# Mutations of a minibinder against the antiterminator GlpP

Target, the glycerol-3-phosphate responsive antiterminator GlpP from Thermotogota (possibly one domain of it): MMKQYFSYPIVPAVRENTNIQKVLESKANSVFLLTGDITELKKIIEIFHRASKYVFVHLDLIKGLGKDEAAVKYLRMEAKADGLITTKGNLIDVAKKLDLIPIQRIFLLDSQSIETGVAQVKTHQPEYIEVLPGLLPEVIKLIKEQVKIPIITGGLVKTLNQVKQALNAGALAVSTSEESLWNISF

Starting minibinder, 66 residues: GLSPYTENVFRRLRANVRRARRRAIARGEMADDPSVGLLDTGNPEMVALLDDVMHDDDVAADIARQ

Here is the predicted structure of the unmutated complex.
């Protein structure tokens, strides 16, 4: 299968304390931007683009942005993000209309949150699903059996063994803020 | 088990989720129904709280030692 955005199966998750230079030096061709505010967003995205990284922005985590269609337009048109990460299915629909790559996030909290998340994925057809935490390979398998959309997992992933277990369960890629994992040779 | 730090992280998460829930109820965005779970992943404040825990390096290290 074509893995244009996730050719390397470990994705840096960028947080407030992340060493940006280490992200730029990582093997990944995509990054997940999980922090920031409206005043810095365009600048950080340009830095990653100069390093040939695609940038997926978690809209709900950006300070100063609404969680609405106008914010999605801003991400596409002004900040120049490549993709959007959100828990909101209606914003997946907006992203598709604007050629912003949509990733729907699902928190694996209980059976109801899983059922709701899967239902939203089937309805809104994101390009990727992100499931959290990245420590539940049996649940990753279960979701993969129910939907055909590629799964990225992350959250609380610290060790190579945890990465391998997620990939073996069928995840396309694993996101992590642990910089020691960003250049593992497979 | 888990370390006192990790236990405190989860205690603070529960407290902060309860506060976010009270605010959502006050704004009419959520029903005041005690039979419903505390978490609403459509609520942006709760999403941010969850994501902070999902990327807490000390929590992750503690779990990895298990």
């Amino acid at each position: 299968m074509m893995k244009q955005y996730f050719s390397y199966p470990i994705v840096p998750a960028v947080r407030e304390n992340t060493n940006i230079q280490k992200v730029l030096e990582s093997k990944a061709n995509s990054v997940f931007l999980l922090t920031g505010d409206i005043t810095e967003l365009k600048k950080i995205i340009e830095i990653f683009h100069r390093a040939s990284k695609y940038v997926f922005v978690h809209l709900d985590l950006i300070k100063g942005l609404g969680k609405d269609e106008a914010a999605v337009k801003y991400l596409r048109m002004e900040a120049k993000a490549d993709g959007l990460i959100t828990t909101k299915g209606n914003l997946i629909d907006v992203a598709k209309k604007l050629d912003l790559i949509p990733i729907q996030r699902i928190f694996l909290l209980d059976s109801q949150s899983i059922e709701t998340g899967v239902a939203q994925v089937k309805t809104h057809q994101p390009e990727y699903i992100e499931v959290l935490p990245g420590l539940l390979p049996e649940v990753i398998k279960l979701i993969k059996e129910q939907v055909k959309i590629p799964i990225i997992t992350g959250g609380l992933v610290k060790t190579l063994n945890q990465v391998k277990q997620a990939l073996n369960a069928g995840a396309l890629a694993v996101s992590t803020s642990e910089e020691s994992l960003w250049n593992i040779s497979f | 088990g888990l370390s006192p730090y990790t236990e405190n992280v989860f205690r603070r998460l529960r407290a902060n989720v309860r506060r976010a829930r009270r605010r959502a109820i006050a704004r009419g965005e959520m029903a005041d129904d005690p039979s419903v779970g505390l978490l609403d992943t459509g609520n942006p404040e709760m999403v941010a709280l969850l994501d902070d825990v999902m990327h807490d390096d000390d929590v992750a290290a503690d779990i990895a030692r298990q």

The site combines a hydrophobic patch on the target (Phe107, Leu109, Leu132, Pro133, Leu156) with the basic residues Arg15, Arg105 and Lys158. The binder's helix 2 lays Val47, Leu50 and Met54 on the patch and pairs Asp51 and Asp52 with the arginines, while helix 3 covers target Leu156.

All structures and binding outcomes here are predictions, with no experimental measurement behind them. Each step mutates the incumbent, the best design so far, and is compared with it.

## 1. V47Q

After V47Q, the modelled interface is plausibly much less stable. In helix 2, Val47 rests against target Phe107, whereas the glutamine variant yields no reliable bound structure. A polar amide probably suits this aromatic surface poorly. The starting design remains the incumbent.

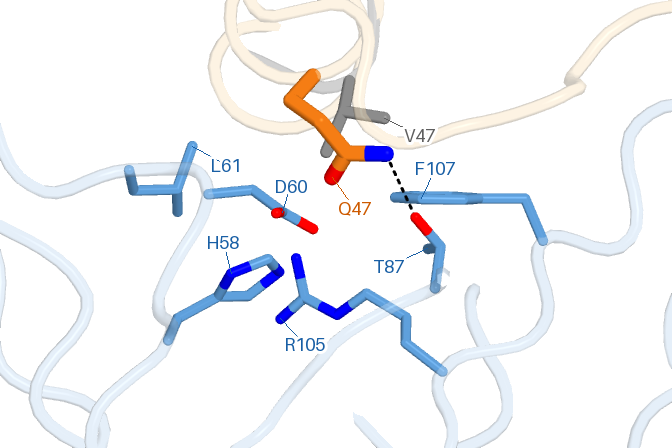
V47Q near target Leu61, Thr87 and Phe107, with the old side chain gray, the new one orange and target residues blue. The close-ups each come from a single predicted structure, whose polar contacts are dashed; the discussion ignores those that don't recur across predictions.

## 2. M54L

M54L is predicted to reduce binding and is dropped. Met54, in helix 2, touches target Phe107, Leu132, Pro133, Gly155 and Leu156. Leucine keeps the backbone hydrogen bond to Leu156 but misses Gly155, and binder Thr41 loses its backbone hydrogen bond to target Thr87. Both side chains are hydrophobic, so the difference may lie in shape.

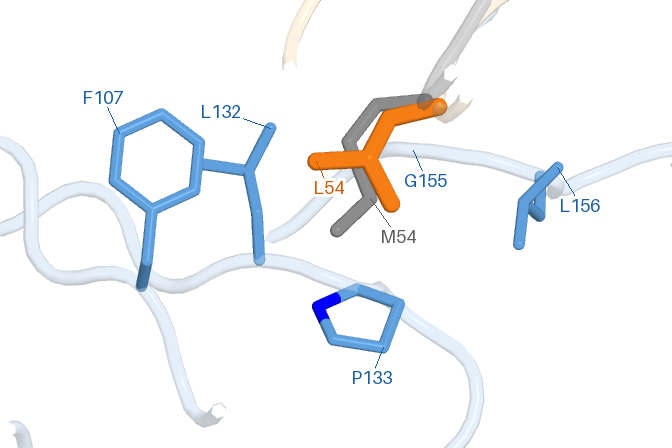
M54L with target Phe107, Leu132, Pro133, Gly155 and Leu156.

## 3. D57E and A60S

The D57E/A60S variant has a computed affinity similar to the incumbent's and is not retained. In helix 3, Asp57 only grazes target Lys158 and Ser177. The longer glutamate forms a salt bridge with Lys158 but also nears target Glu178, so attraction and repulsion may cancel. Ser60, like alanine, sits against target Leu156 and Lys158.

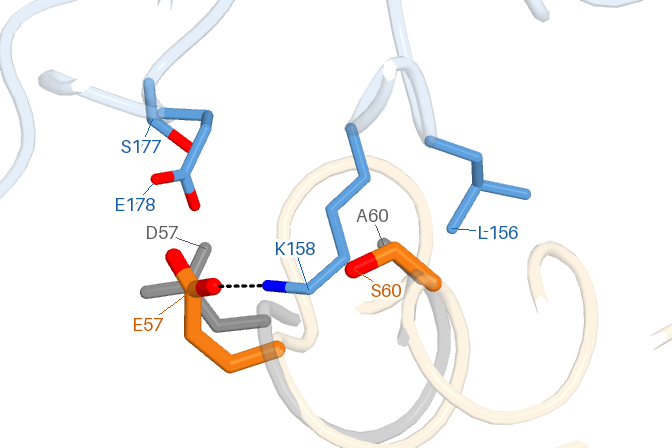
D57E and A60S with target Leu156, Lys158, Ser177 and Glu178.

## 4. I63L

With I63L, the predicted interface is about as stable as before. Ile63 in helix 3 contacts target Leu135, and leucine reaches Leu156 as well. Binder Ser35 also gains a backbone hydrogen bond to target Gln112. These additions bring no clear benefit, and isoleucine stays.

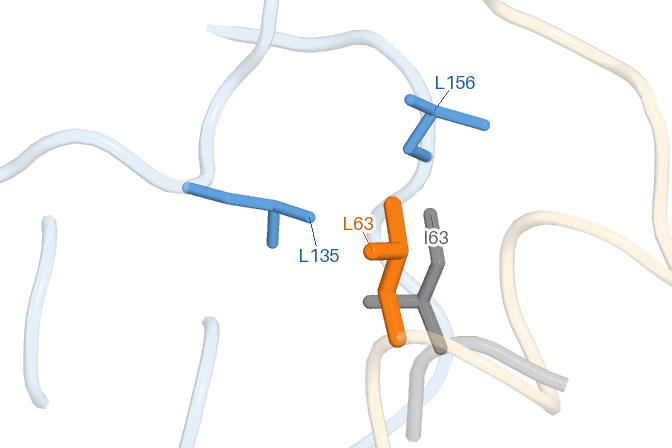
I63L with target Leu135 and Leu156.

## 5. V47I and D51W

For V47I with D51W, the prediction is sharply reduced binding. Val47 had met target Phe107, and Asp51 had formed salt bridges with target Arg15 and Arg105 beside Leu61. The variant cannot be placed on the target with confidence and is discarded. Replacing that carboxylate with a bulky indole is a likely cause, although the two helix 2 mutations are not separated here.

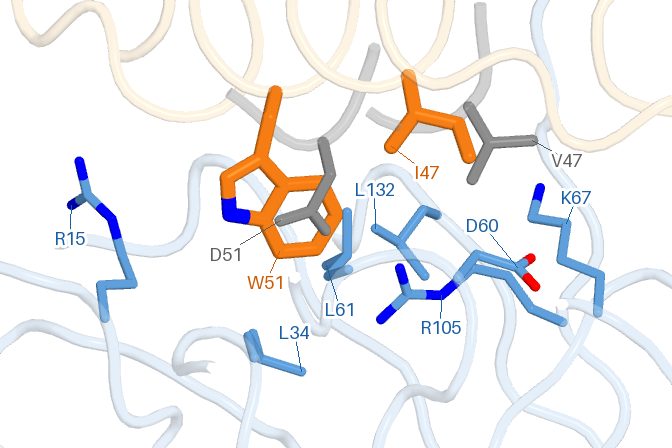
V47I and D51W near target Arg15, Leu61 and Arg105.

## 6. H55Q

H55Q gives a higher predicted affinity and becomes the incumbent. His55, in helix 2, lies against target Arg15 and Leu34, while glutamine only brushes these and Leu61. Target Arg15 trades its salt bridge with binder Asp51 for one with Asp57, and binder Val47 gains contact with target Thr87. The benefit may come from this rearrangement, since the glutamine's own contacts do not explain it.

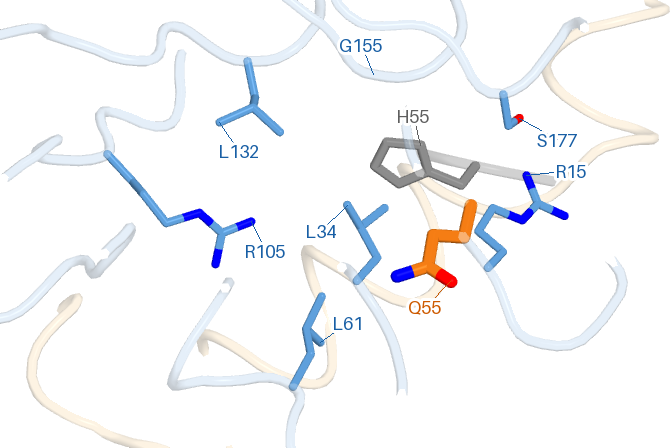
H55Q with target Arg15, Leu34 and Leu61.

## 7. D51Y

D51Y leaves an interface that is plausibly far less stable in the model, and it is rejected. Asp51 pairs with target Arg105 and touches Leu61; with tyrosine, no dependable binding mode emerges. Both aromatic replacements at this position accompany the same failure, suggesting a need for negative charge, small size or both.

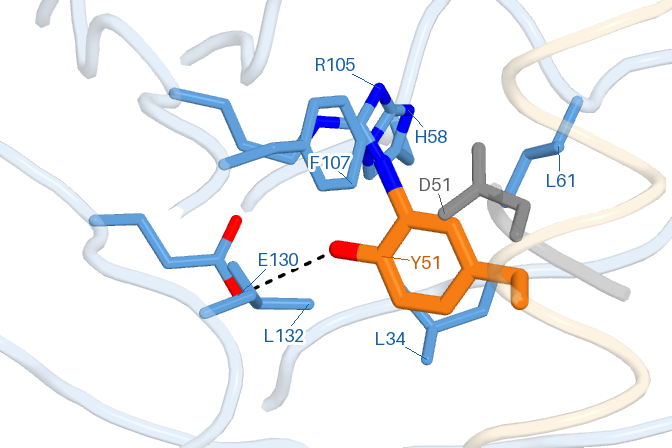
D51Y near target Leu61, Arg105 and Phe107.

## 8. M54T

M54T is predicted to enhance binding greatly and is carried forward. In the incumbent, Met54 contacts target Leu132, Pro133 and Gly155. Threonine instead meets Phe107 and Leu132, preserving the backbone hydrogen bond to Leu156.

The binder also shifts. Its Leu2 settles on target Ser111 and Ile114, and its Ser3 backbone hydrogen-bonds to target Glu138, while the Val47 and Asp57 contacts gained in step 6 disappear. The gain may owe more to this reseating, which engages the N-terminus, than to threonine's own packing.

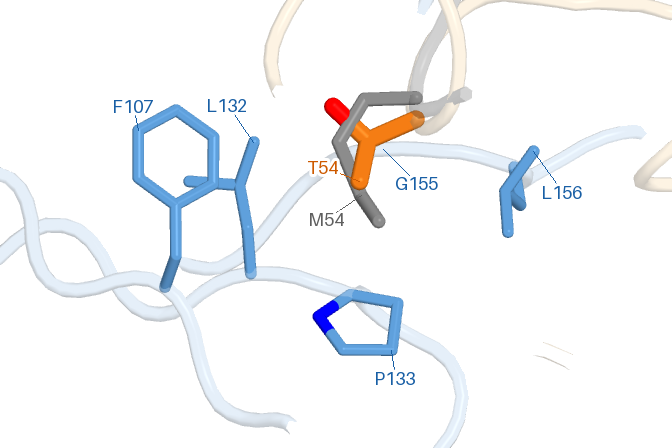
M54T with target Phe107, Leu132, Pro133, Gly155 and Leu156.

## 9. N8S

The N8S variant is similar to the incumbent in expected affinity and is not kept. Neither asparagine nor serine at this helix 1 position makes lasting contact with the target, consistent with an exchange of polar groups away from the interface.

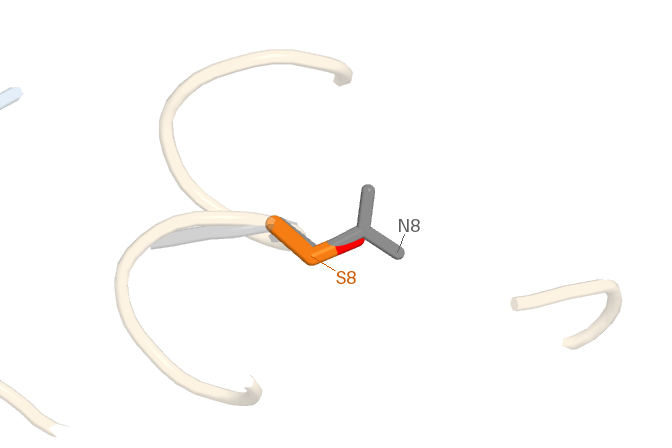
N8S, with no target residue close enough to draw.

## 10. L38M and A60G

After L38M and A60G, the computed interface is plausibly less stable, so neither is adopted. Loop residue 38 contacts target Leu109 as either leucine or methionine. Ala60 rests on target Leu156 and Lys158, but glycine merely skims Leu156. Binder Thr54 loses target Phe107, while Val17 gains target Leu109. Glycine removes packing and tends to loosen helices, making it the likelier, though unproven, cause.

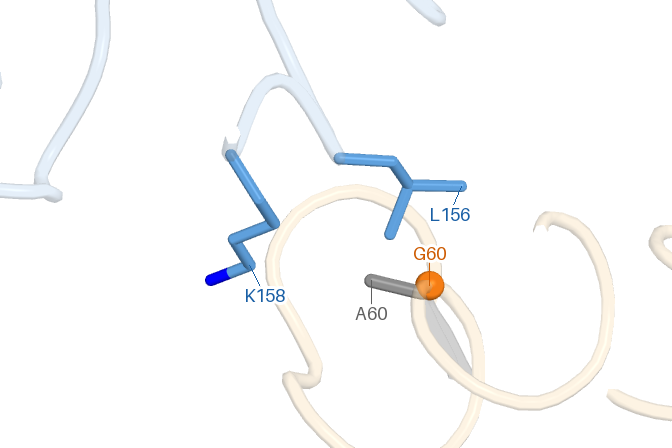
A60G with target Leu156 and Lys158.

## 11. A48E

A48E is predicted to leave binding essentially unchanged. Ala48 in helix 2 is at the fringe of target Leu61, and glutamate makes only glancing contact with Leu61 and Asp60. The added charge finds no salt-bridge partner, and alanine is retained.

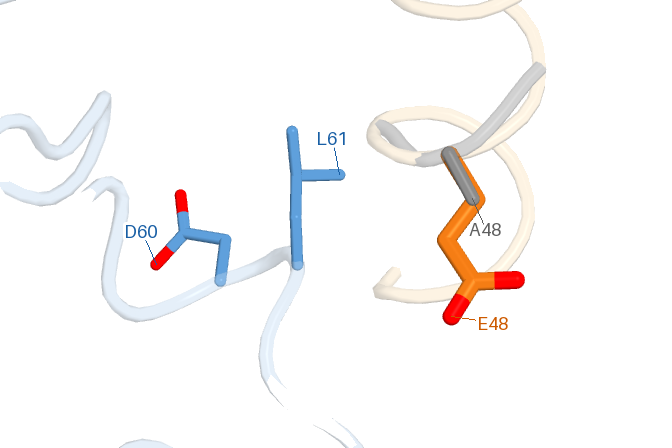
A48E with target Asp60 and Leu61.

## 12. T54F and Q55Y

The T54F/Q55Y variant has a higher computed affinity and becomes the incumbent. Phe54 keeps threonine's contacts with target Phe107 and Leu132, adds Leu109 and Pro133, and retains the backbone bond to Leu156. Where Gln55 met only target Arg15, tyrosine also spans Ala13, Leu34, Gly155 and Ser177. Binder Val17 gains target Leu109, and Leu39 loses target Ser113.

The rings plausibly fill the site more completely, phenylalanine on the hydrophobic patch and tyrosine on the more polar surface beside it. Neither can be credited alone.

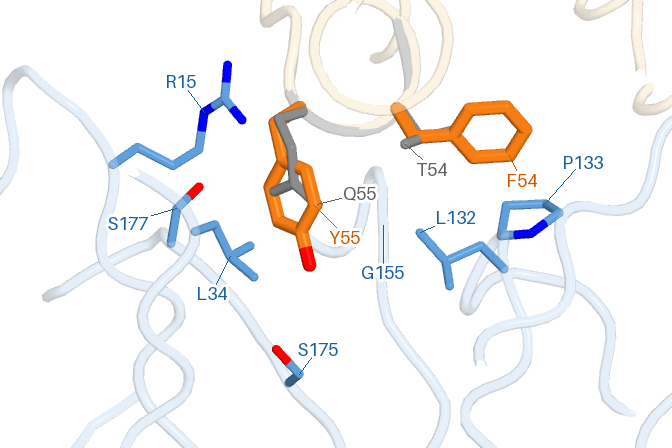
T54F and Q55Y with target Arg15, Leu34, Leu132, Pro133, Gly155 and Ser177.

## 13. F10Y and L13Y

With F10Y and L13Y, the predicted interface is much less stable, and the pair is discarded. In helix 1, Phe10 lies against target Leu108, Leu109, Asp110, Ile114 and Leu136; tyrosine loses Ile114. Tyr13 keeps leucine's contact with target Leu109 but exchanges Pro133 for Leu156. Binder Phe54 moves from target Leu109 to Leu156, and Thr41 gains target Phe107. Extra bulk and hydroxyl groups may disrupt this largely nonpolar packing, though either mutation could be responsible.

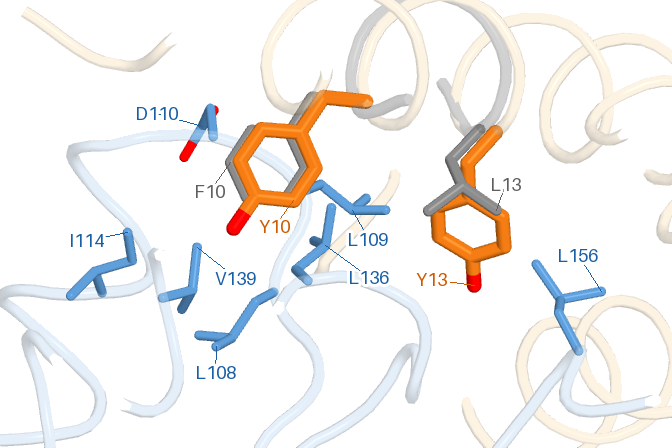
F10Y and L13Y with target Leu108, Leu109, Ile114, Leu136 and Leu156.

## 14. G37D and V53F

The prediction for G37D with V53F is reduced binding, so the incumbent stands. Loop position 37 has no persistent target contact before or after, and position 53 in helix 2 only grazes target Leu156 with either side chain. Binder Phe54 again swaps target Leu109 for Leu156, and the Thr41 backbone gains a hydrogen bond to target Lys88. The mutated residues' contacts do not explain the decline, which may be indirect.

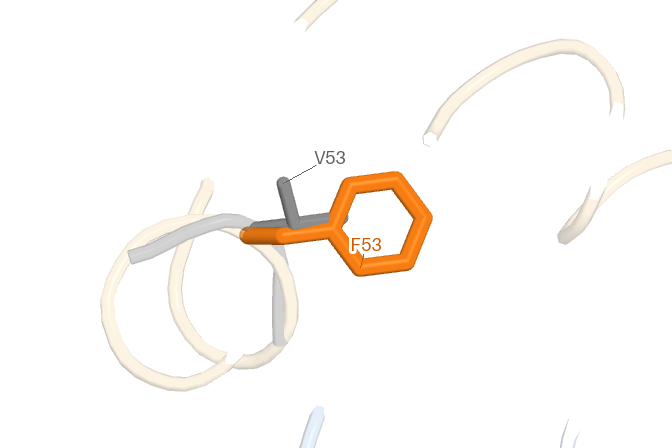
V53F, with no target residue close enough to draw.

## 15. T41V

T41V has a modelled affinity close to the incumbent's and is not carried forward. Both residues at this loop position touch target Thr87 and hydrogen-bond to it through the backbone. Valine is nearly the same shape as threonine, and the hydroxyl appears dispensable.

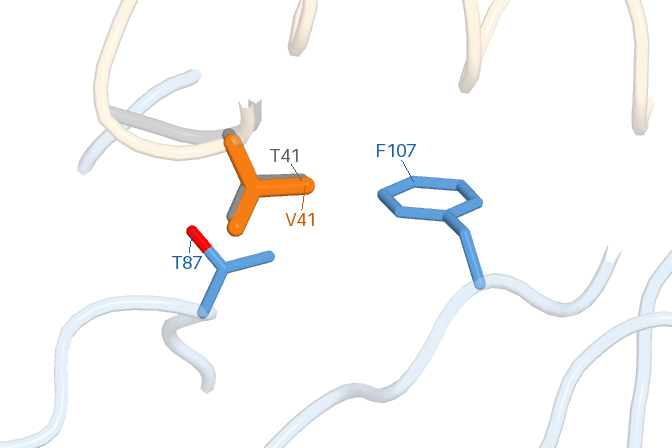
T41V with target Thr87 and Phe107.

## 16. L2G

After L2G, the modelled interface is plausibly far less stable, and the mutation is dropped. Leu2, in the N-terminal loop, rests on target Ser111 and Ile114, whereas glycine holds no steady contact. Binder Ser3 loses its hydrogen bonds to target Glu138, and Tyr5 its bond to the target's Leu135 backbone. New contacts from binder Pro34 to target Gln112, and from Phe54 and Tyr55 to target Gly155, do not compensate. Leucine appears to anchor the whole N-terminal segment.

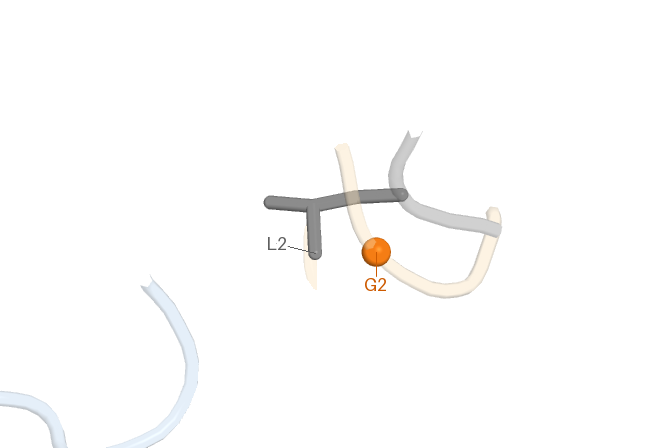
L2G, with the old binder laid onto the new pose and no target residue close enough to draw.

## 17. L2F and L50A

L2F with L50A is predicted to weaken binding severely and is not retained. Phe2 abandons target Ser111 and Ile114 for Leu135 and Leu136, while Ala50 in helix 2 still touches target Phe107. The binder shifts, and Ser3 and Tyr5 lose the same hydrogen bonds as in step 16. Binder Phe10, Ser35 and Pro44 gain contacts with target Pro133, Gln112 and Lys67, respectively. A displaced anchor would fit the result, but the smaller side chain at 50 may also contribute.

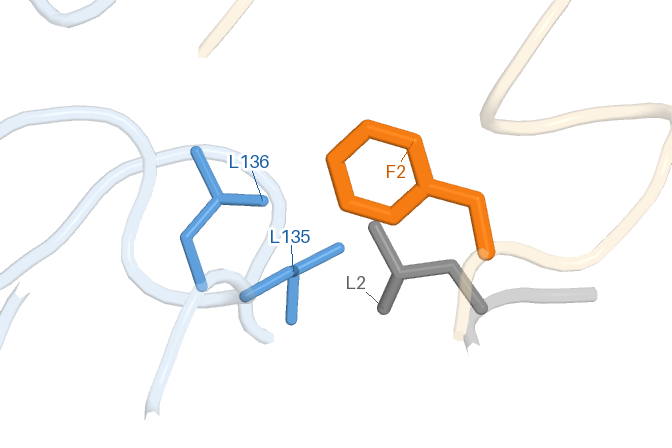
L2F with target Leu135 and Leu136, with the old binder laid onto the new pose.

## The best design

The step 12 variant is best overall, with a confidently modelled interface and much stronger predicted binding than the start. Its net mutations are M54F and H55Y, reached through Thr54 and Gln55.

Final sequence: GLSPYTENVFRRLRANVRRARRRAIARGEMADDPSVGLLDTGNPEMVALLDDVFYDDDVAADIARQ

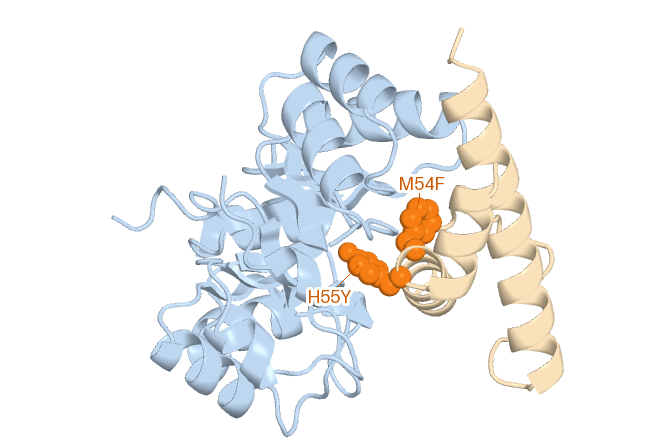
The final complex, with the target pale blue, the binder pale orange and side chains that differ from the start as orange spheres.

## What the predictions favor

The predictions favor hydrophobic coverage of target Phe107, Leu109, Leu132 and Pro133, supplied by binder Phe10, Leu13, Leu39, Leu50 and Phe54. Position 54 keeps a backbone hydrogen bond to target Leu156 but follows no simple size rule: threonine beats methionine, leucine falls short of it, and phenylalanine does best when paired with Tyr55 against target Arg15 and Leu34.

Around this core, they favor a small acidic residue at binder position 51 facing target Arg105 and Arg15, supported by Asp52. Leucine at position 2 should meet target Ile114, where it appears to hold binder Ser3 near target Glu138. Binder positions 8, 41, 48 and 63 tolerate the replacements tried, without gain.

The changes to avoid are glutamine at 47, aromatics at 51 and glycine at 2. The pairs F10Y/L13Y, L2F/L50A, L38M/A60G and G37D/V53F are also disfavored, although their individual effects remain unresolved.